The starting design is a nanobody modelled against a DUF4166 domain-containing protein from Gammaproteobacteria. It lies across the target's strands, touching them with its framework as well as its three CDR loops. Every structure and every effect on binding described here comes from computation, not experiment.

Target sequence: MGNIISRKMGASYDRLSPVIRGVHSGKKVIEGVIRVERGGLLADVICTLFRFPKQNHNCSLRVECHHSSDSILWVRNFDGLILRSHFFSSGNLLCEQMGLLRMYFYPVENDGVLEYRFLKTKFFGIPLPKIFSPKIYAREYEVDGVYCFSVKVSMFAVGKVIAYGGSMDVLTT

Starting design: EVQLVESGGGLVQAGGSLRLSCVASGITLINSFLAWYRQPPGNERDWVATIQGSDINYADSVKGRFTVSRDNAKNTLYLQMNSLEPEDTATYYCWDHYVNIWGQGTLVTVSS

Here is the predicted structure of the unmutated complex.
Amino acid sequence: MGNIISRKMGASYDRLSPVIRGVHSGKKVIEGVIRVERGGLLADVICTLFRFPKQNHNCSLRVECHHSSDSILWVRNFDGLILRSHFFSSGNLLCEQMGLLRMYFYPVENDGVLEYRFLKTKFFGIPLPKIFSPKIYAREYEVDGVYCFSVKVSMFAVGKVIAYGGSMDVLTT
Amino acid sequence: EVQLVESGGGLVQAGGSLRLSCVASGITLINSFLAWYRQPPGNERDWVATIQGSDINYADSVKGRFTVSRDNAKNTLYLQMNSLEPEDTATYYCWDHYVNIWGQGTLVTVSS
């Protein structure tokens, strides 16, 4: 019995680093100090309007991960800013609902790394045209036994919107 | 004040059917992103289905057996559950994704 990520990845899930697979089961808490970098002025306005994390090279991040059979809930706490992500299925796609944004991904394994291949975004249930859609590059990887992740978001005519990532400790619950 | 109230739970034999209702007040269901979740005894809440407009998705565990529908005139969300199995035993919750409001839940017990 797997979770929605393992079912969508099939056999390739077993090629992920054991550290990555360990995070994606049951209840987990991961935490660390990460870097959050916003883009330029327009990116800063966008991030402020959508309440994304502020620029902070020493941002405290705690993620409560709840993995059920058919869904995932991640509660991310960026130095007091709470972002809740609900994951569910749409056919073969992994959907992430965060506030008014719904993002569609296809999870892929690449040399032990979990990559979330971004496909499309809906805002308030309305599909966004490509010129208004964010481009999201997100991955989870292992460095010397340590869980790491990277998220980069860009938009047409804005460029970089926000990037964040770093290494995290997986806590026993 | 936004409220969601579930009803229609009860005891049913395996293979039977039940229809759950979720009546909303303080919001209109047309513009909402609604979900059914269930919490089996001793377990975490887990997703059953979502509906927003004509976009309906089901968990693999219930696909083909459960159907979500909406009655906009009654401001009510429904979950039709057919071919019920003992593993469907849970408290069923209606949830509005945008306002993050849960109902109190309705218990469904499926006996073998």
């Amino acid at each position: 019995m797997g979770n929605i990520i393992s079912r969508k990845m099939g056999a390739s899930y077993d090629r992920l680093s054991p550290v990555i697979r360990g995070v994606h089961s049951g209840k987990k808490v991961i935490e660390g100090v990460i870097r959050v970098e916003r883009g330029g002025l327009l990116a800063d306005v966008i991030c402020t309007l959508f309440r994304f994390p502020k620029q902070n090279h020493n941002c405290s991040l705690r993620v409560e991960c709840h993995h059920s059979s058919d869904s995932i809930l991640w509660v991310r706490n960026f130095d007091g800013l709470i972002l809740r992500s609900h994951f569910f299925s749409s056919g073969n796609l992994l959907c992430e609902q965060m506030g008014l944004l719904r993002m569609y991904f296809y999870p892929v394994e690449n040399d032990g790394v979990l990559e979330y291949r971004f496909l499309k975004t809906k805002f308030f249930g309305i599909p966004l045209p490509k010129i208004f859609s964010p481009k999201i590059y997100a991955r989870e990887y292992e460095v010397d036994g340590v869980y790491c992740f990277s998220v980069k978001v860009s938009m047409f005519a804005v460029g970089k919107v926000i990037a964040y990532g770093g290494s995290m400790d997986v806590l026993t619950t | 004040e936004v409220q969601l109230v579930e009803s229609g739970g009860g005891l049913v034999q395996a293979g039977g059917s039940l229809r759950l209702s979720c009546v909303a007040s303080g919001i209109t269901l047309i513009n909402s992103f609604l979900a059914w979740y269930r919490q089996p005894p001793g377990n975490e809440r887990d997703w059953v289905a979502t509906i927003q407009g004509s976009d309906i998705n089901y968990a693999d565990s219930v696909k083909g057996r459960f159907t979500v529908s909406r009655d906009n005139a009654k401001n009510t969300l429904y979950l039709q559950m057919n071919s019920l199995e003992p593993e469907d035993t849970a408290t069923y919750y209606c949830w509005d994704h945008y306002v993050n409001i849960w109902g109190q839940g309705t218990l469904v017990t499926v006996s073998s």

Residues are numbered sequentially along each chain, not by an antibody scheme. The binder's framework residues D46 and W47 sit by target D70 and S71, its CDR2 faces target S90, R102 and K122, and its CDR3 reaches target H86, L100 and F124.

## Step 1: Q52G

Could Q52G, which removes a CDR2 hydrogen bond to target R102, boost binding? No, predicted binding falls far below that of the starting design, and the variant finds no reliable pose. Glycine cannot make the side-chain bond and may also leave the loop too flexible.

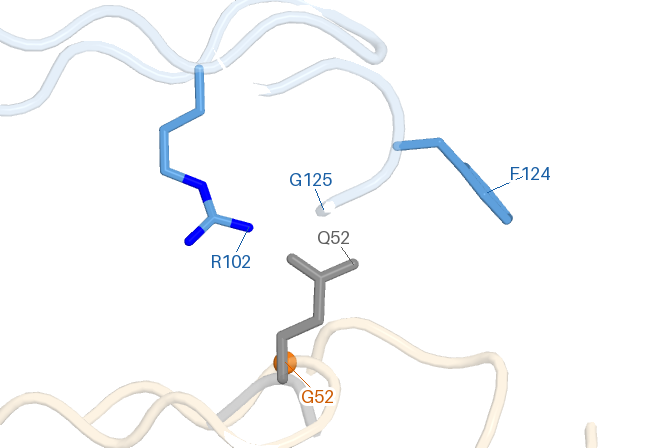
Binder Q52G with target R102, F124 and G125, showing the old side chain in gray, the new one in orange and target residues in blue. Throughout, dashed lines are the polar contacts of just the one model drawn; the text follows the consensus of the predictions, so the two can differ.

## Step 2: Y98G

Binder Y98, in CDR3, rests against target L100 and F124. Would a Y98G variant lose grip? Yes, its predicted grip loosens sharply, leaving its placement uncertain. Removing the ring probably uncovers this hydrophobic patch.

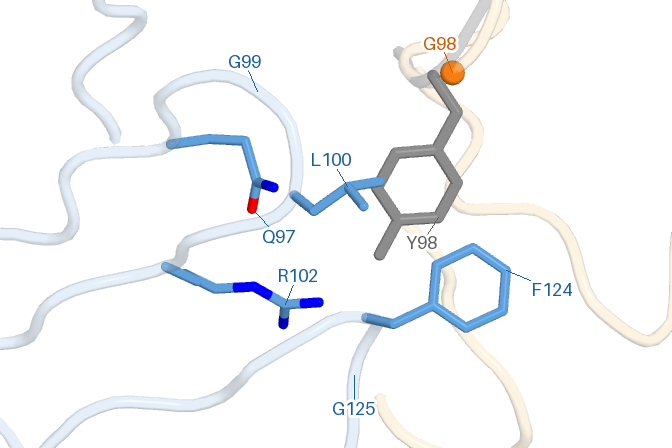
Binder Y98G with target Q97, G99, L100, R102, F124 and G125.

## Step 3: F33L

Binder F33, in CDR1, lies against target F88, Q97 and R102. Does F33L push affinity up or down? Far down, in the prediction, with no convincing complex. Leucine is still hydrophobic, so the site may need the breadth of a flat aromatic ring.

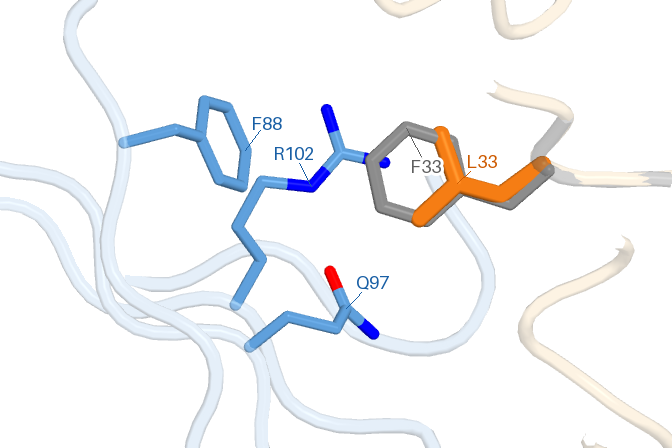
Binder F33L with target F88, Q97 and R102.

## Step 4: D55S+N57E+A59S+Y98F

Binder D55 forms salt bridges with target R102 and K122, N57 hydrogen-bonds to target S90, A59 touches target D70, and Y98 covers target L100 and F124. With D55S+N57E+A59S+Y98F, would the complex be more or less stable? Much less stable, by computation, and no dependable pose emerges. Losing the D55 charge is a plausible cause, but the four substitutions cannot be judged separately.

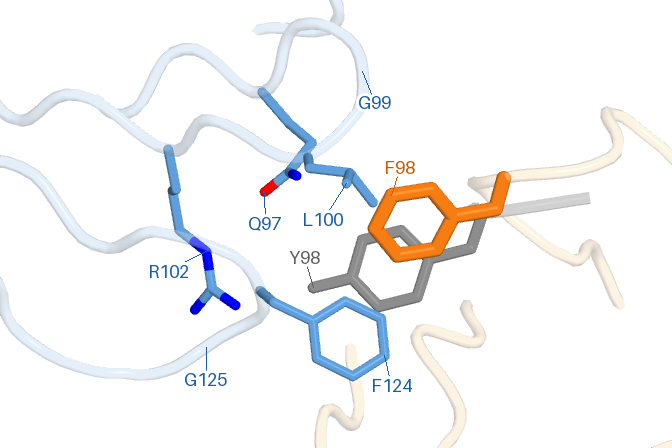
Binder Y98F with target Q97, G99, L100, R102, F124 and G125.

## Step 5: T50S+A59T+W95D+Y98F

Binder T50 grazes target F88 and W95 leans on target H86, while A59 and Y98 sit as before. Could T50S+A59T+W95D+Y98F cost the binder some grip? Yes, the expected loss is large, and the binder has no clear place on the target. Trading tryptophan for a small acid is the most drastic change, though the other three may contribute.

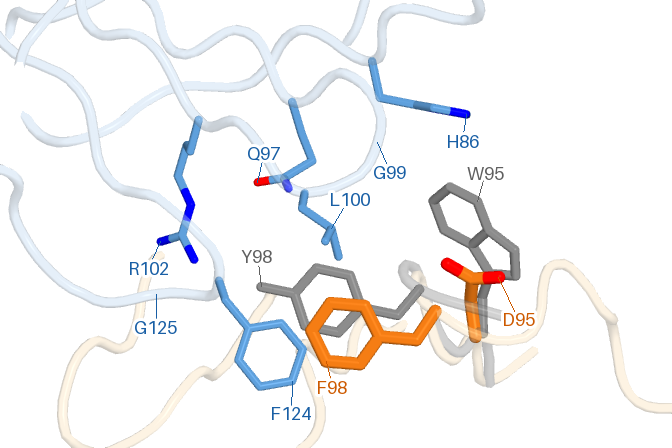
Binder Y98F and W95D with target H86, Q97, G99, L100, R102, F124 and G125.

## Step 6: A59R

Could A59R strengthen binding, given that the alanine touches the acidic target residue D70? No, predicted binding is far weaker and the pose is unreliable. Arginine beside aspartate looks attractive on paper, and the known contacts do not explain the loss.

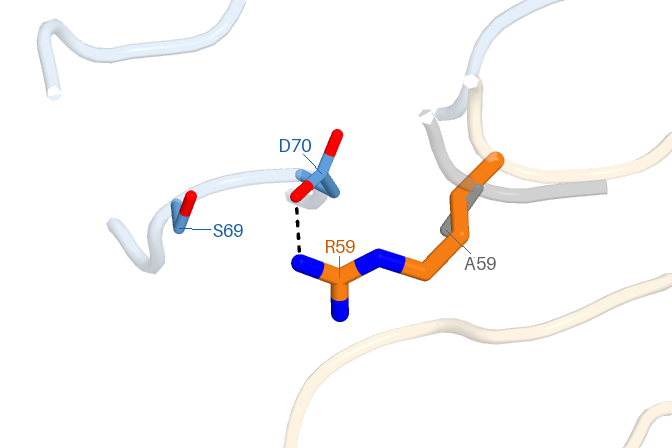
Binder A59R with target S69 and D70.

## Step 7: D55Q

Binder D55 pairs with target R102 and K122. Would a D55Q variant lose its hold? Yes, the modelled hold weakens greatly, with no trustworthy pose. Glutamine is polar but neutral, which suggests that these two basic residues need a negative partner.

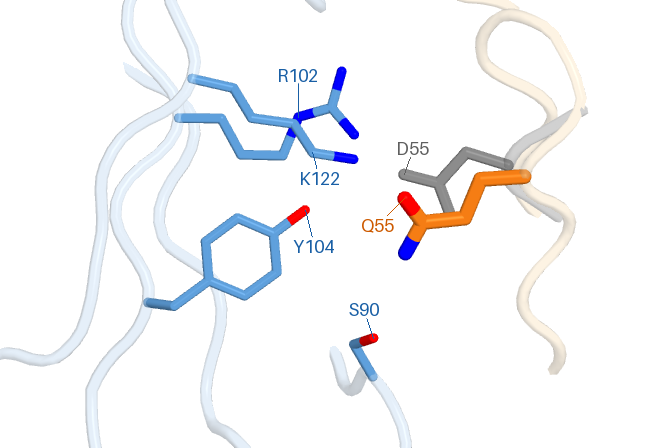
Binder D55Q with target S90, R102, Y104 and K122.

## Step 8: N31L+F33Y+N57D+A59L

Binder N31 only brushes target F124, F33 lies on target F88, Q97 and R102, N57 bonds to target S90, and A59 meets target D70. Which way does N31L+F33Y+N57D+A59L move affinity? Up, in the prediction, and this becomes the best design so far, carrying all four substitutions forward.

Binder L31 settles against target F124, Y33 adds a hydrogen bond to target H86, and L59 stays against target D70. Binder D57 keeps the bond to target S90, touches target F88 and gains a salt bridge with target R102. Elsewhere, binder Q52 gains contacts with target Q97 and F124, while binder R45 and W47 lose backbone hydrogen bonds. The new polar pairings may well help, but no single substitution can take the credit.

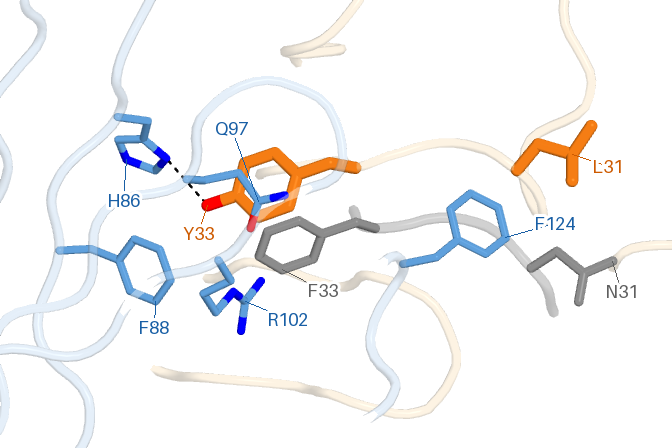
Binder F33Y and N31L with target H86, F88, Q97, R102 and F124.

## Step 9: H97Y

In the best design so far, binder H97 touches target R84, S85 and Q97 and hydrogen-bonds to the backbone of target Q97 and G99. Would H97Y make the complex more or less stable? More stable, as modelled, so it is kept. The tyrosine lies against target R84, H86, Q97 and G99, bonds to the backbone of R84 and G99, and also binds R84 through its own backbone. A larger ring probably fills this site better, although binder L31 slips off target F124.

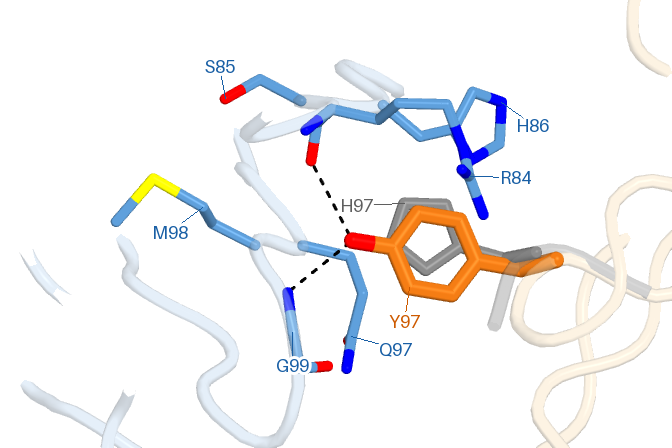
Binder H97Y with target R84, S85, H86, Q97, M98 and G99.

## Step 10: Y97F

Binder Y97 now bonds to the backbone of target R84 and G99. Could Y97F cost some grip? No, the predicted grip tightens, and this becomes the best design so far. Phenylalanine gives up those bonds but keeps the one from its own backbone to target R84, and nestles against target R84, S85, H86 and Q97. Binder Y37 and N100 gain hydrogen bonds to target S71 and R84 respectively, while binder Y33 loses some packing. The ring's fit seems to matter more than the hydroxyl.

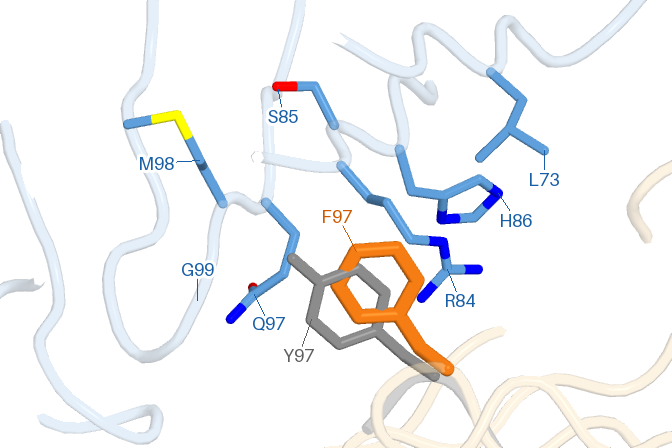
Binder Y97F with target L73, R84, S85, H86, Q97, M98 and G99.

## Step 11: I30V

Binder I30, in CDR1, hardly reaches target F124. Could I30V boost binding? No, predicted binding stays about level, and the substitution is not kept. Valine makes the same glancing contact, so the missing methyl group probably matters little.

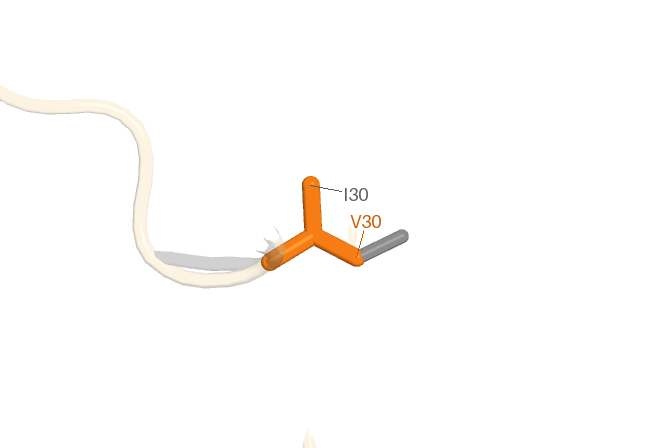
Binder I30V, with no target residue close enough to be drawn.

## Step 12: L31F+Y33L+Y58F+Y98N

Binder L31 and Y58 skim target F124 and S89 respectively. Binder Y33 bonds to target H86 and touches target Q97, while binder Y98 bonds to the backbone of target G99 and covers target G99 and L100. Would L31F+Y33L+Y58F+Y98N loosen the grip? Yes, by a wide margin in the prediction.

Binder L33 shifts to target L100 and F124, N98 scarcely reaches the target, F31 remains marginal and F58 has no lasting contact. Binder Y37 also loses its bonds to target S71 and H86. Removing the rings at 33 and 98 is the likeliest cause, in line with steps 2 and 3, though neither is isolated here.

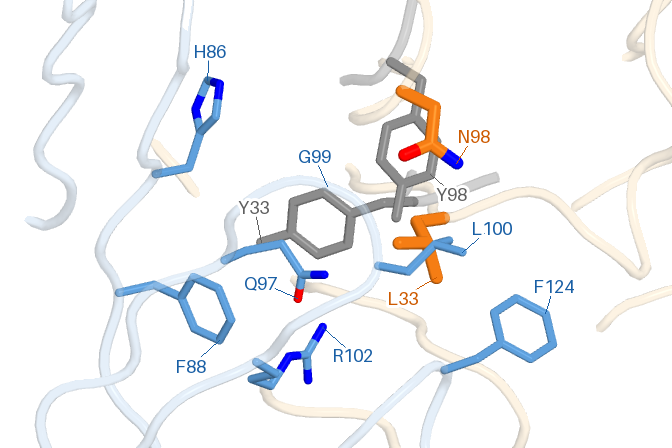
Binder Y33L and Y98N with target H86, F88, Q97, G99, L100, R102 and F124.

## Step 13: Y33E+D57W+Y58V+L59R

Binder Y33 engages target H86 and Q97, D57 engages target F88, S90 and R102, Y58 lightly touches target S89, and L59 meets target D70. Does Y33E+D57W+Y58V+L59R send affinity up or down? Steeply down, by computation, with no credible pose. The set removes a ring and a salt bridge and puts arginine at 59, any of which could be responsible.

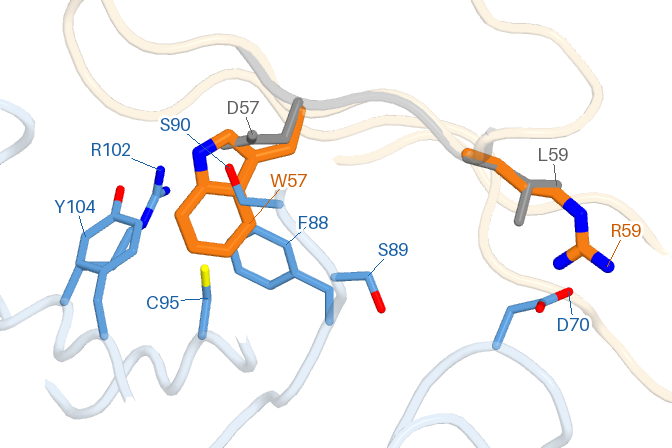
Binder D57W and L59R with target D70, F88, S89, S90, C95, R102 and Y104.

## Step 14: I30W

Binder I30 still only grazes target F124. Would the complex be more or less stable with I30W? About equally stable, as modelled, so isoleucine stays. Even tryptophan makes just a faint contact, suggesting that this position lies at the edge of the interface.

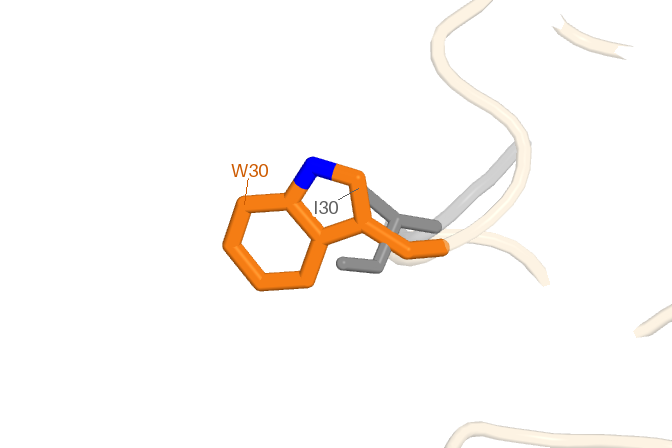
Binder I30W, with no target residue close enough to be drawn.

## Step 15: D57K

Binder D57 touches target F88, bonds to target S90 and pairs with target R102. Could D57K cost the binder grip? Yes, the predicted grip is far looser. Lysine still touches F88 but loses both polar links and brings a positive charge close to target R102 and K122. Repulsion in place of attraction is the likely reason.

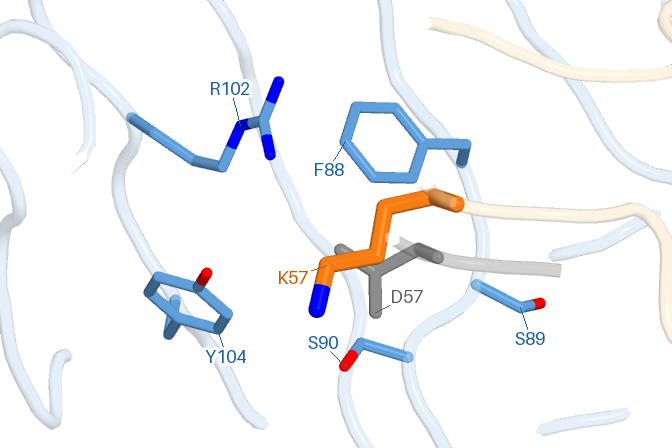
Binder D57K with target F88, S89, S90, R102 and Y104.

## What the target wants

The best design overall comes from step 10 and carries N31L+F33Y+N57D+A59L+H97F relative to the start. Its predicted binding is far better, and its interface is modelled with confidence.

Final design: EVQLVESGGGLVQAGGSLRLSCVASGITLILSYLAWYRQPPGNERDWVATIQGSDIDYLDSVKGRFTVSRDNAKNTLYLQMNSLEPEDTATYYCWDFYVNIWGQGTLVTVSS

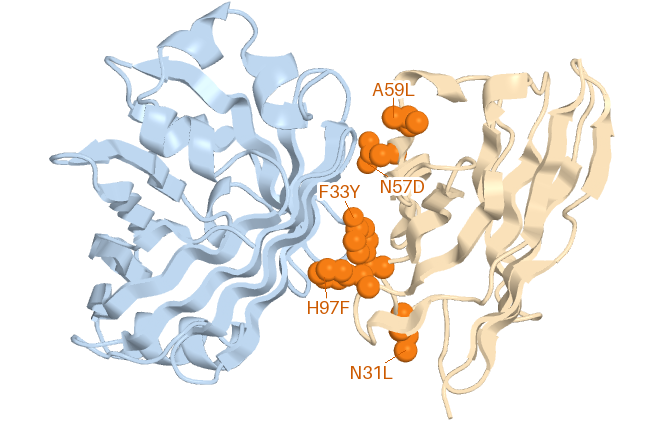
The final complex, with the target in pale blue, the binder in pale orange and side chains that differ from the start as orange spheres.

The predictions favor aromatic rings at binder positions 33, 97 and 98. Tyrosine at 33 meets target H86 and Q97, phenylalanine at 97 suits the surface around target R84 to H86 better than tyrosine or histidine, and tyrosine at 98 covers target G99 and L100. They also favor aspartates at binder 55 and 57, facing the basic patch of target R102 and K122, and glutamine over glycine at binder 52.

Binder W95, on target L73 and H86, is changed only alongside other residues, so its importance is less certain. Framework residues Y37, E44, D46 and W47 support the modelled interface around target H66 to S71 but are never varied. Binder position 30 appears tolerant, and the leucines at 31 and 59 have no separately established benefit.

The predictions argue against removing the rings at binder 33 or 98, neutralizing 55, placing a positive charge at 57, or putting arginine at 59 despite the nearby target D70.